Q: The target is a universal stress protein from Cupriavidus, possibly just one domain of it: MFKHLLVAVDGSDLSDTAYRKAIALASSIQARLTAIQVVAHYDVMRLQTAMLQETRQRFMQEAYRQAEAYLATIVQEAAAAGVPCEIACPTVDHIFQAIVDEAEARKCDLIVMASHGRRGMQALVIGSETQKVLTHTKIPVLVYR

The starting design is a 63-residue minibinder: SEEEDPKEIAEAIRIAKEKARNLLETKLKLGDHGDYEYYMEKETSGGKKVLIKIVVTPEYFNQ

Here is the predicted structure of the unmutated complex.
Amino acid sequence: MFKHLLVAVDGSDLSDTAYRKAIALASSIQARLTAIQVVAHYDVMRLQTAMLQETRQRFMQEAYRQAEAYLATIVQEAAAAGVPCEIACPTVDHIFQAIVDEAEARKCDLIVMASHGRRGMQALVIGSETQKVLTHTKIPVLVYR
Amino acid sequence: SEEEDPKEIAEAIRIAKEKARNLLETKLKLGDHGDYEYYMEKETSGGKKVLIKIVVTPEYFNQ
Repeated sequence: MFKHLLVAVDGSDLSDTAYRKAIALASSIQARLTAIQVVAHYDVMRLQTAMLQETRQRFMQEAYRQAEAYLATIVQEAAAAGVPCEIACPTVDHIFQAIVDEAEARKCDLIVMASHGRRGMQALVIGSETQKVLTHTKIPVLVYR
Repeated sequence: SEEEDPKEIAEAIRIAKEKARNLLETKLKLGDHGDYEYYMEKETSGGKKVLIKIVVTPEYFNQ
């Protein structure tokens, strides 16, 4: 059975469900957990097209702070369930690549994801970032739909 | 119920690995030595749908 799970999150309701399920799974199989939230340049850059350059830099810093705060609550919930949990919060252009690279770097043996993220407000089966992870890694993947 | 989901997911993963190994064994007997990607969909008794992907390689088969 797996020993080190990586769960990808973005603060959406579906990713909240996914990380809580990942904690429960890790607890049941006595695995440890890494929670990753990627701060993507393209999401921030889209918002920044309406802002001055200096304000864009402060918005990036705030997005990172908010991601770290969110990840900290996940660590607390994991600890309450007896699951050791680390965090990763990379800032990159390609969300799927950051997820795959982090899982490889940490030698995670299972990637846990929701079927879609913030942009998946419609009932999509598999979102584009989740699909890309599925096709770009040999690490087993569990998708909560 | 949702409380049974972790046990059901863990069992589904065990089954997926076993099935993936069996399919790889067949593939190897036919002379195909590449990796094999196996997908399984599972609905838990709590109503949660999951997709499980397993990749099996010839090296993994001998473990």

Where do they meet?

A: The binder's second strand pairs with the target strand around Val141 and Val143, while its first helix rests on target Phe2, Ala24, Leu25 and Leu142. Every structure and outcome here reflects a prediction model's view of the interface, not a lab measurement.

Q: Call the best design so far the incumbent, and build each candidate on it. The first has tyrosine in place of Lys53, which lies against target Leu134 and hydrogen-bonds to the backbone of Leu134, Thr137 and Val141. Is it true, as my colleague thinks, that it binds more poorly?

A: Yes, predicted binding is far poorer. No reliable pose emerges. Tyrosine probably cannot reproduce the bonds that lysine's amino group donates to the target backbone.

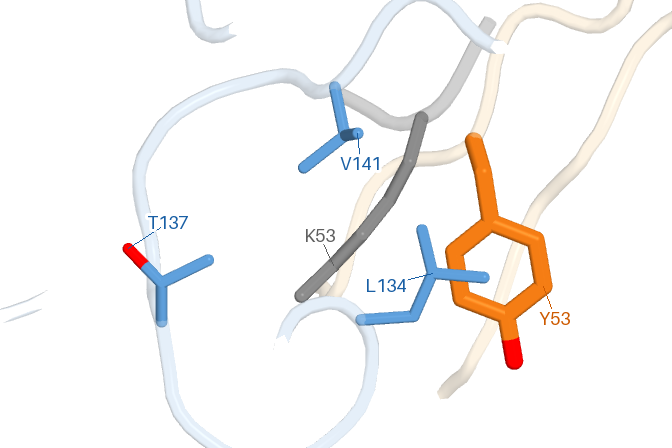
Tyrosine in place of Lys53 near target Leu134, Thr137 and Val141, with the old side chain gray, the new one orange and target residues blue. In every panel, a dashed line is a polar contact in that particular model; the text counts only contacts that most of the models share.

Q: Does glutamine in place of both Lys53 and Glu2, which grazes target Lys21, impair binding?

A: Yes, modelled binding is severely impaired, and the binder's placement is uncertain. Glutamine can donate hydrogen bonds but is shorter than lysine and uncharged. That may matter at position 53, though the two mutations are not separated.

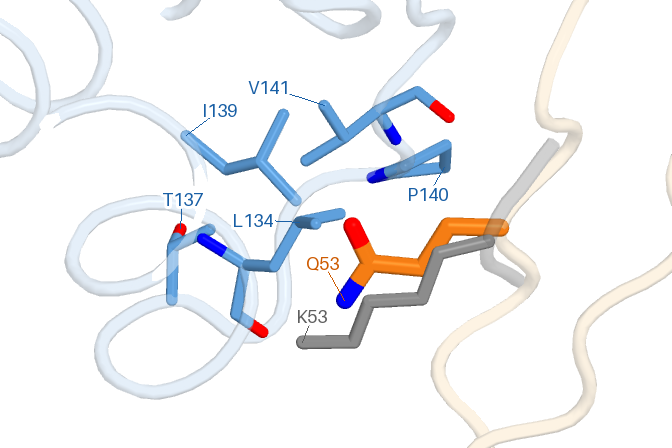
Glutamine in place of Lys53, overlaid on the earlier pose beside target Leu134, Thr137 and Val141.

Q: Given that Lys53 leans on target Leu134, does leucine in its place favour or disfavour binding?

A: It strongly disfavours predicted binding, leaving no dependable pose. Hydrophobic contact alone seems insufficient: all three replacements lack lysine's long reach to a charged tip.

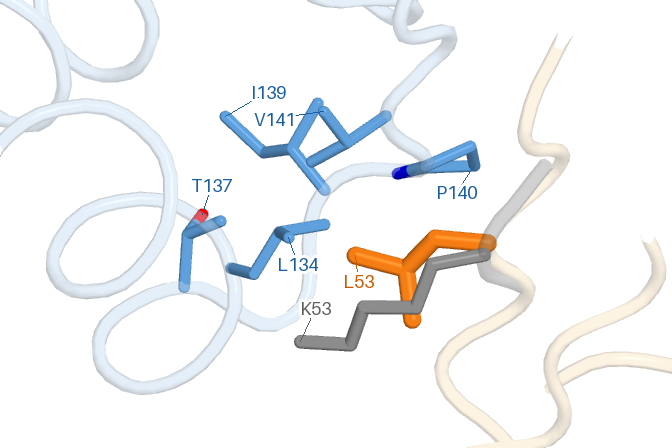
Leucine in place of Lys53, overlaid on the earlier pose beside target Leu134, Thr137 and Val141.

Q: Take isoleucine in place of Pro6, which rests on target Ala24 and Leu25, with glutamate in place of Pro58, a second-helix residue without lasting target contact. Is affinity enhanced?

A: No, computed affinity is diminished. With no trustworthy pose, contacts cannot explain the loss or assign it to either mutation.

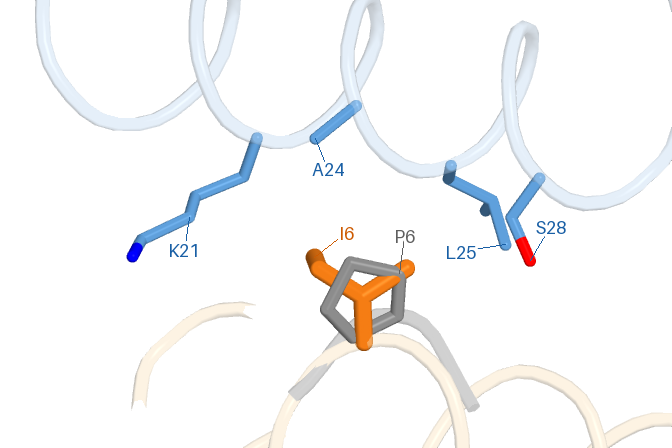
Isoleucine in place of Pro6, near target Lys21, Ala24, Leu25 and Ser28.

Q: On the binder's second strand, Lys48 lies against target Tyr144. Could tryptophan in its place cost some grip?

A: Yes, the predicted grip loosens sharply. The complex is not modelled with confidence, but the large, rigid ring may be hard to accommodate here.

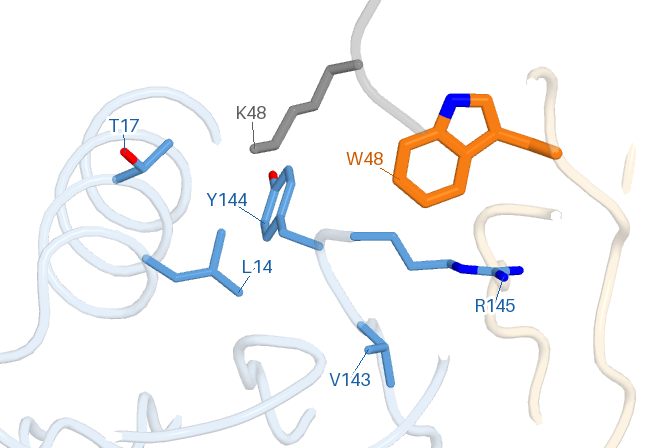
Tryptophan in place of Lys48, overlaid on the earlier pose near target Leu14, Thr17 and Tyr144.

Q: Now pair isoleucine in place of Pro6 with arginine in place of Glu41, which forms a salt bridge from the first strand to target Arg145. Is that enhancing, neutral or detrimental?

A: About neutral in the prediction, so the starting design remains the incumbent. Ile6 still touches target Ala24 and Leu25, while Arg41 has no steady partner. Binder Glu2 gains a salt bridge to target Lys21, and binder Ile52 meets target Leu142, perhaps offsetting the lost bridge.

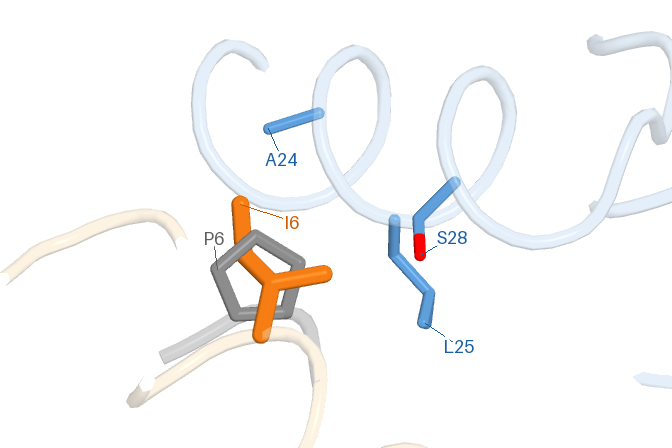
Isoleucine in place of Pro6, beside target Ala24, Leu25 and Ser28.

Q: Ile13, in the binder's first helix, touches target Phe2. My colleague expects poorer binding with leucine in its place. Do you agree?

A: No, it is predicted to bind far more strongly, and this candidate becomes the incumbent. Leu13 reaches target Leu25 and Leu110 as well as Phe2, and binder Ile52 settles against target Leu142. Leucine branches farther from the backbone, which probably fits this hydrophobic patch better, and it generally suits a helix well.

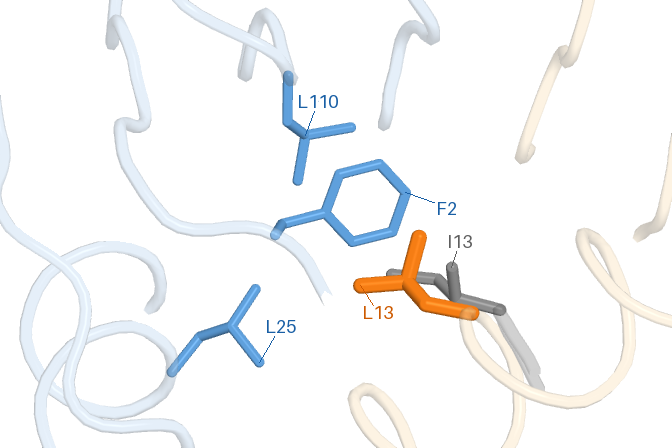
Leucine in place of Ile13, among target Phe2, Leu25 and Leu110.

Q: Binder Ala10 skims target Met1, Leu25 and Ile29, and binder Leu51 pairs its backbone with target Val143. Does lysine in place of Ala10, with isoleucine in place of Leu51, impair binding?

A: Yes, predicted binding suffers greatly. Lys10 touches target Ile29, and Ile51 keeps the backbone bond while contacting target Arg145, so the contacts offer no clear cause. A charge beside hydrophobic residues could be costly, but either mutation may be responsible.

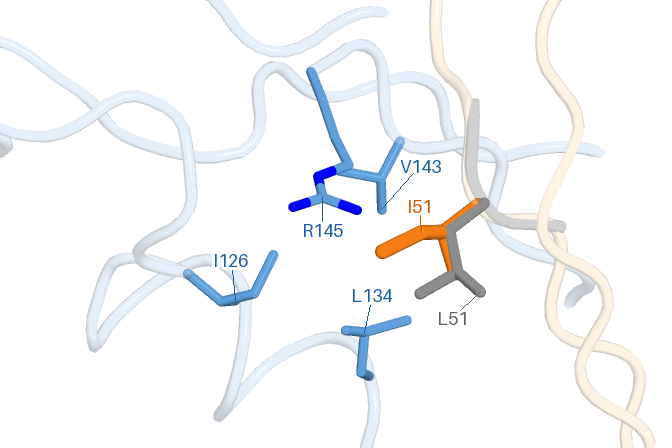
Isoleucine in place of Leu51, near target Ile126, Leu134, Val143 and Arg145.

Q: Consider glutamate in place of Lys48, the neighbour of target Tyr144, and proline in place of Lys49, whose backbone bonds to that of target Arg145. Do they favour or disfavour binding?

A: They disfavour it in the model. Glu48 makes no sustained contact and Pro49 only brushes target Arg145, although binder Leu51 now rests on target Val143. Proline has no amide hydrogen and fits strands poorly, so frayed pairing and lost packing may both contribute.

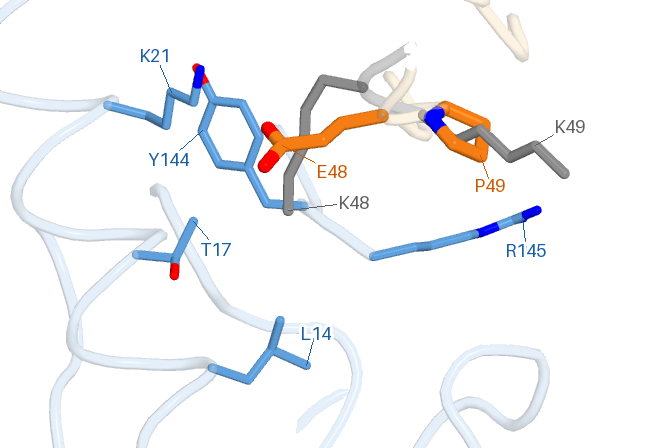
Glutamate in place of Lys48 and proline in place of Lys49, near target Lys21, Tyr144 and Arg145.

Q: Leu13 sits among target Phe2, Leu25 and Leu110. Does phenylalanine in its place, with glutamate in place of Leu51 opposite target Val143, enhance affinity over the incumbent?

A: No, expected affinity is greatly diminished, with no convincing pose. The ring might crowd the patch, or glutamate might suit the paired strand poorly; this candidate cannot distinguish them.

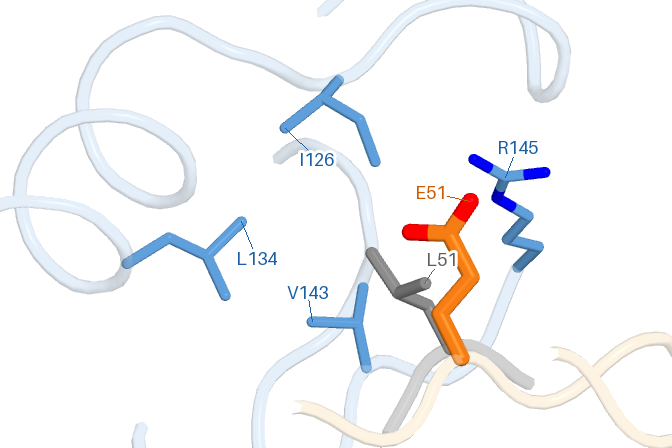
Glutamate in place of Leu51, overlaid on the earlier pose near target Ile126, Leu134, Val143 and Arg145.

Q: Could arginine in place of Glu41, the salt-bridge partner of target Arg145, cost some grip on its own?

A: Yes, the modelled grip becomes much looser. Arg41 sits close to target Arg145, suggesting that repulsion replaces attraction. The earlier candidate combining it with Ile6 shows no such close approach and is neutral, so the cost seems to depend on the rest of the binder.

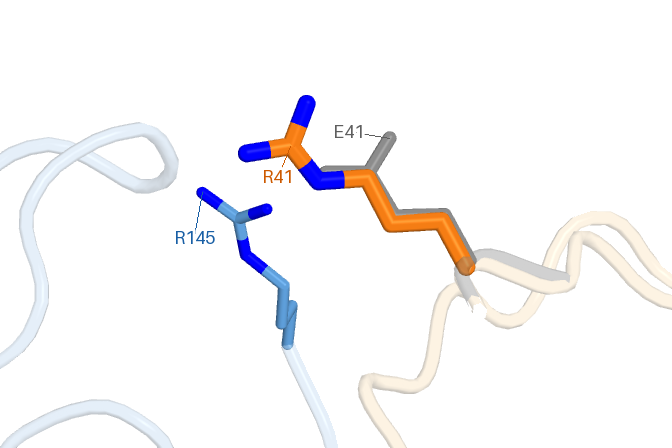
Arginine in place of Glu41, beside target Arg145.

Q: In the incumbent, Pro6 rests on target Ala24. How would you classify aspartate in its place?

A: Strongly detrimental to predicted affinity. Asp6 forms a salt bridge with target Lys21, but binder Ile9 loses contact with target Leu25. The charge pair is probably a poor trade for the helix's hydrophobic packing.

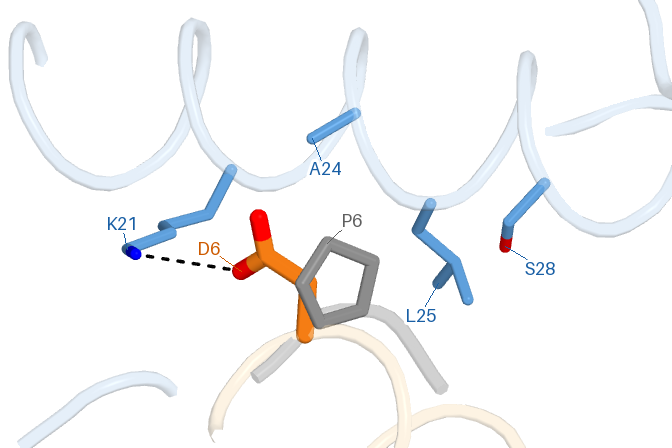
Aspartate in place of Pro6, near target Lys21, Ala24, Leu25 and Ser28.

Q: My colleague suspects that valine in place of Lys48, against target Tyr144, weakens binding. What is your opinion?

A: It is predicted to strengthen binding, and Val48 joins Leu13 in the incumbent. Valine touches both Tyr144 and Lys21 of the target. Compact and comfortable in strands, it may fit where tryptophan is too bulky and glutamate too polar. It also removes a positive charge near target Lys21.

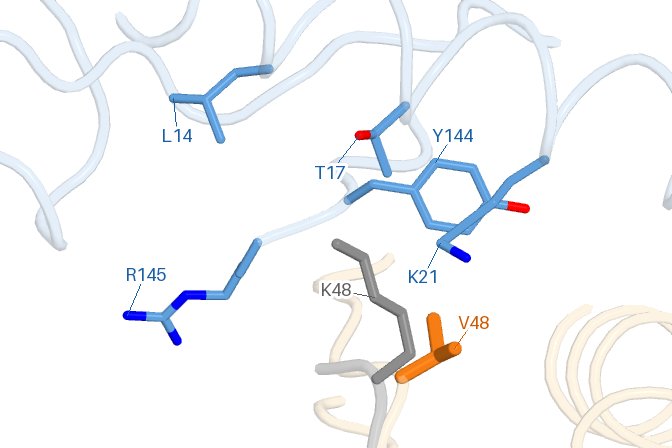
Valine in place of Lys48, near target Thr17, Lys21 and Tyr144.

Q: Lys7, on the binder's first helix, hardly reaches target Ser28. Does tyrosine in its place impair binding?

A: No, computed binding stays about the same, and the incumbent keeps Lys7. Tyr7 lies against target Ser28, but a ring on a small polar residue apparently adds little.

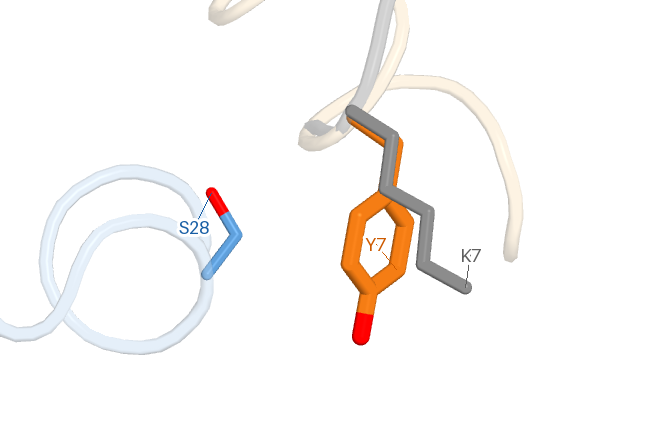
Tyrosine in place of Lys7, beside target Ser28.

Q: Take lysine in place of Gly34, a loop residue with no regular target contact, and proline in place of Val55, which touches target Lys138. Is binding favoured or disfavoured?

A: Heavily disfavoured, by prediction. There is no reliable pose to explain why. The binder's loop may need glycine's flexibility, but neither mutation is isolated.

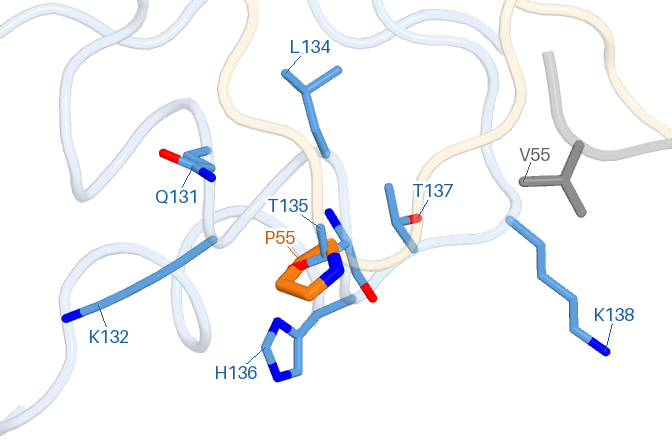
Proline in place of Val55, overlaid on the earlier pose near target Leu134, Thr137 and Lys138.

Q: Suppose proline in place of Val55 comes with serine in place of Glu37, a first-strand residue that grazes target Leu134. Is affinity enhanced?

A: Yes, predicted affinity is enhanced, and both mutations enter the incumbent. Pro55 covers target Lys138, Ile139 and Pro140, while Ser37 has no stable contact. Binder Ile9 also gains packing against target Tyr144, and binder Lys53 against target Val141. Proline's ring may match this target loop, though serine could share the credit. Proline is tolerated here, which casts suspicion on Lys34, or that particular pairing, in the previous candidate.

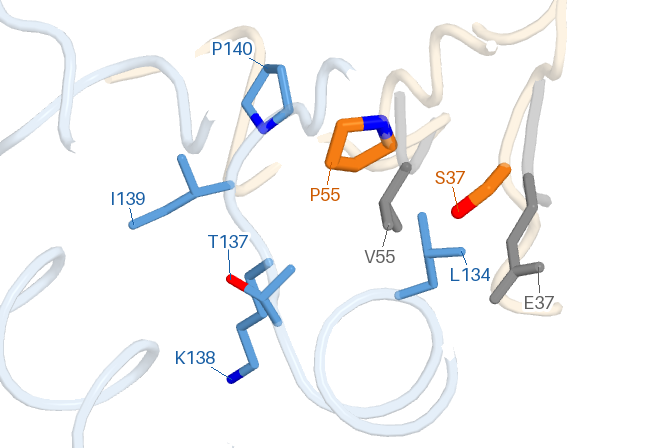
Proline in place of Val55 and serine in place of Glu37, near target Leu134, Lys138, Ile139 and Pro140.

Q: Could phenylalanine in place of Leu51, the backbone partner of target Val143, cost the binder some grip?

A: Yes, the expected grip loosens drastically, and no pose is well defined. Phenylalanine could in principle make the same backbone bond, so side-chain size or shape is the likelier problem. The candidates with isoleucine or glutamate here are consistent with a preference for leucine, though each carries a second mutation.

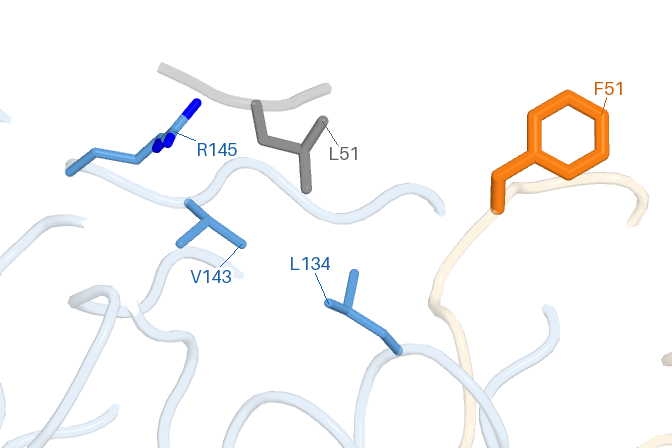
Phenylalanine in place of Leu51, overlaid on the earlier pose near target Leu134, Val143 and Arg145.

Q: Which design ranks highest overall?

A: The one with leucine in place of Ile13, serine in place of Glu37, valine in place of Lys48 and proline in place of Val55. Its interface is modelled with confidence, and its predicted binding is far better than the starting design's: SEEEDPKEIAEALRIAKEKARNLLETKLKLGDHGDYSYYMEKETSGGVKVLIKIPVTPEYFNQ

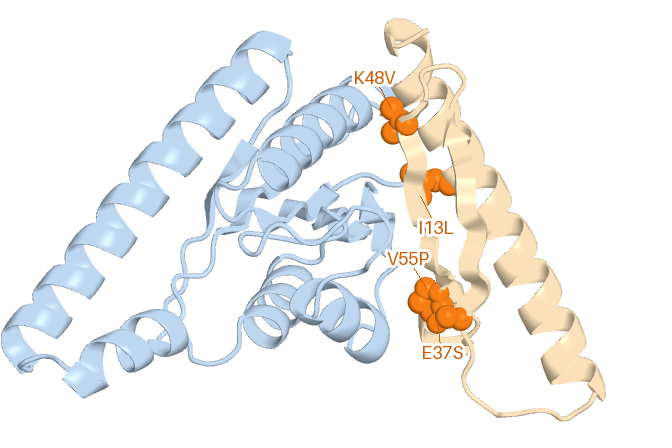
The whole final complex, with the target pale blue, the binder pale orange and side chains that differ from the start as orange spheres.

Q: What does this target want from a binder?

A: The predictions favour a strand whose backbone, at binder positions 49, 51 and 53, pairs with target Arg145, Val143 and Val141. Along it they prefer compact valine at 48, leucine at 51 and lysine at 53, which bonds to the backbone of target Leu134 and Thr137. Binder Val50, Ile52 and Ile54 cover target Tyr144, Leu142 and Pro140, and proline at 55, accompanied by serine at 37, meets the target loop.

On the binder's first helix, they favour nonpolar residues at 6 and 9, and leucine at 13 against target Phe2, Leu25 and Leu110. Glutamate at 41 complements target Arg145.

They argue against replacing binder Lys53, putting large rings at 48 or 51, placing aspartate at 6, or bringing a positive charge close to target Arg145. Proline at 49, phenylalanine at 13 and lysine at 10 or 34 are also suspect, though each appears only alongside another mutation.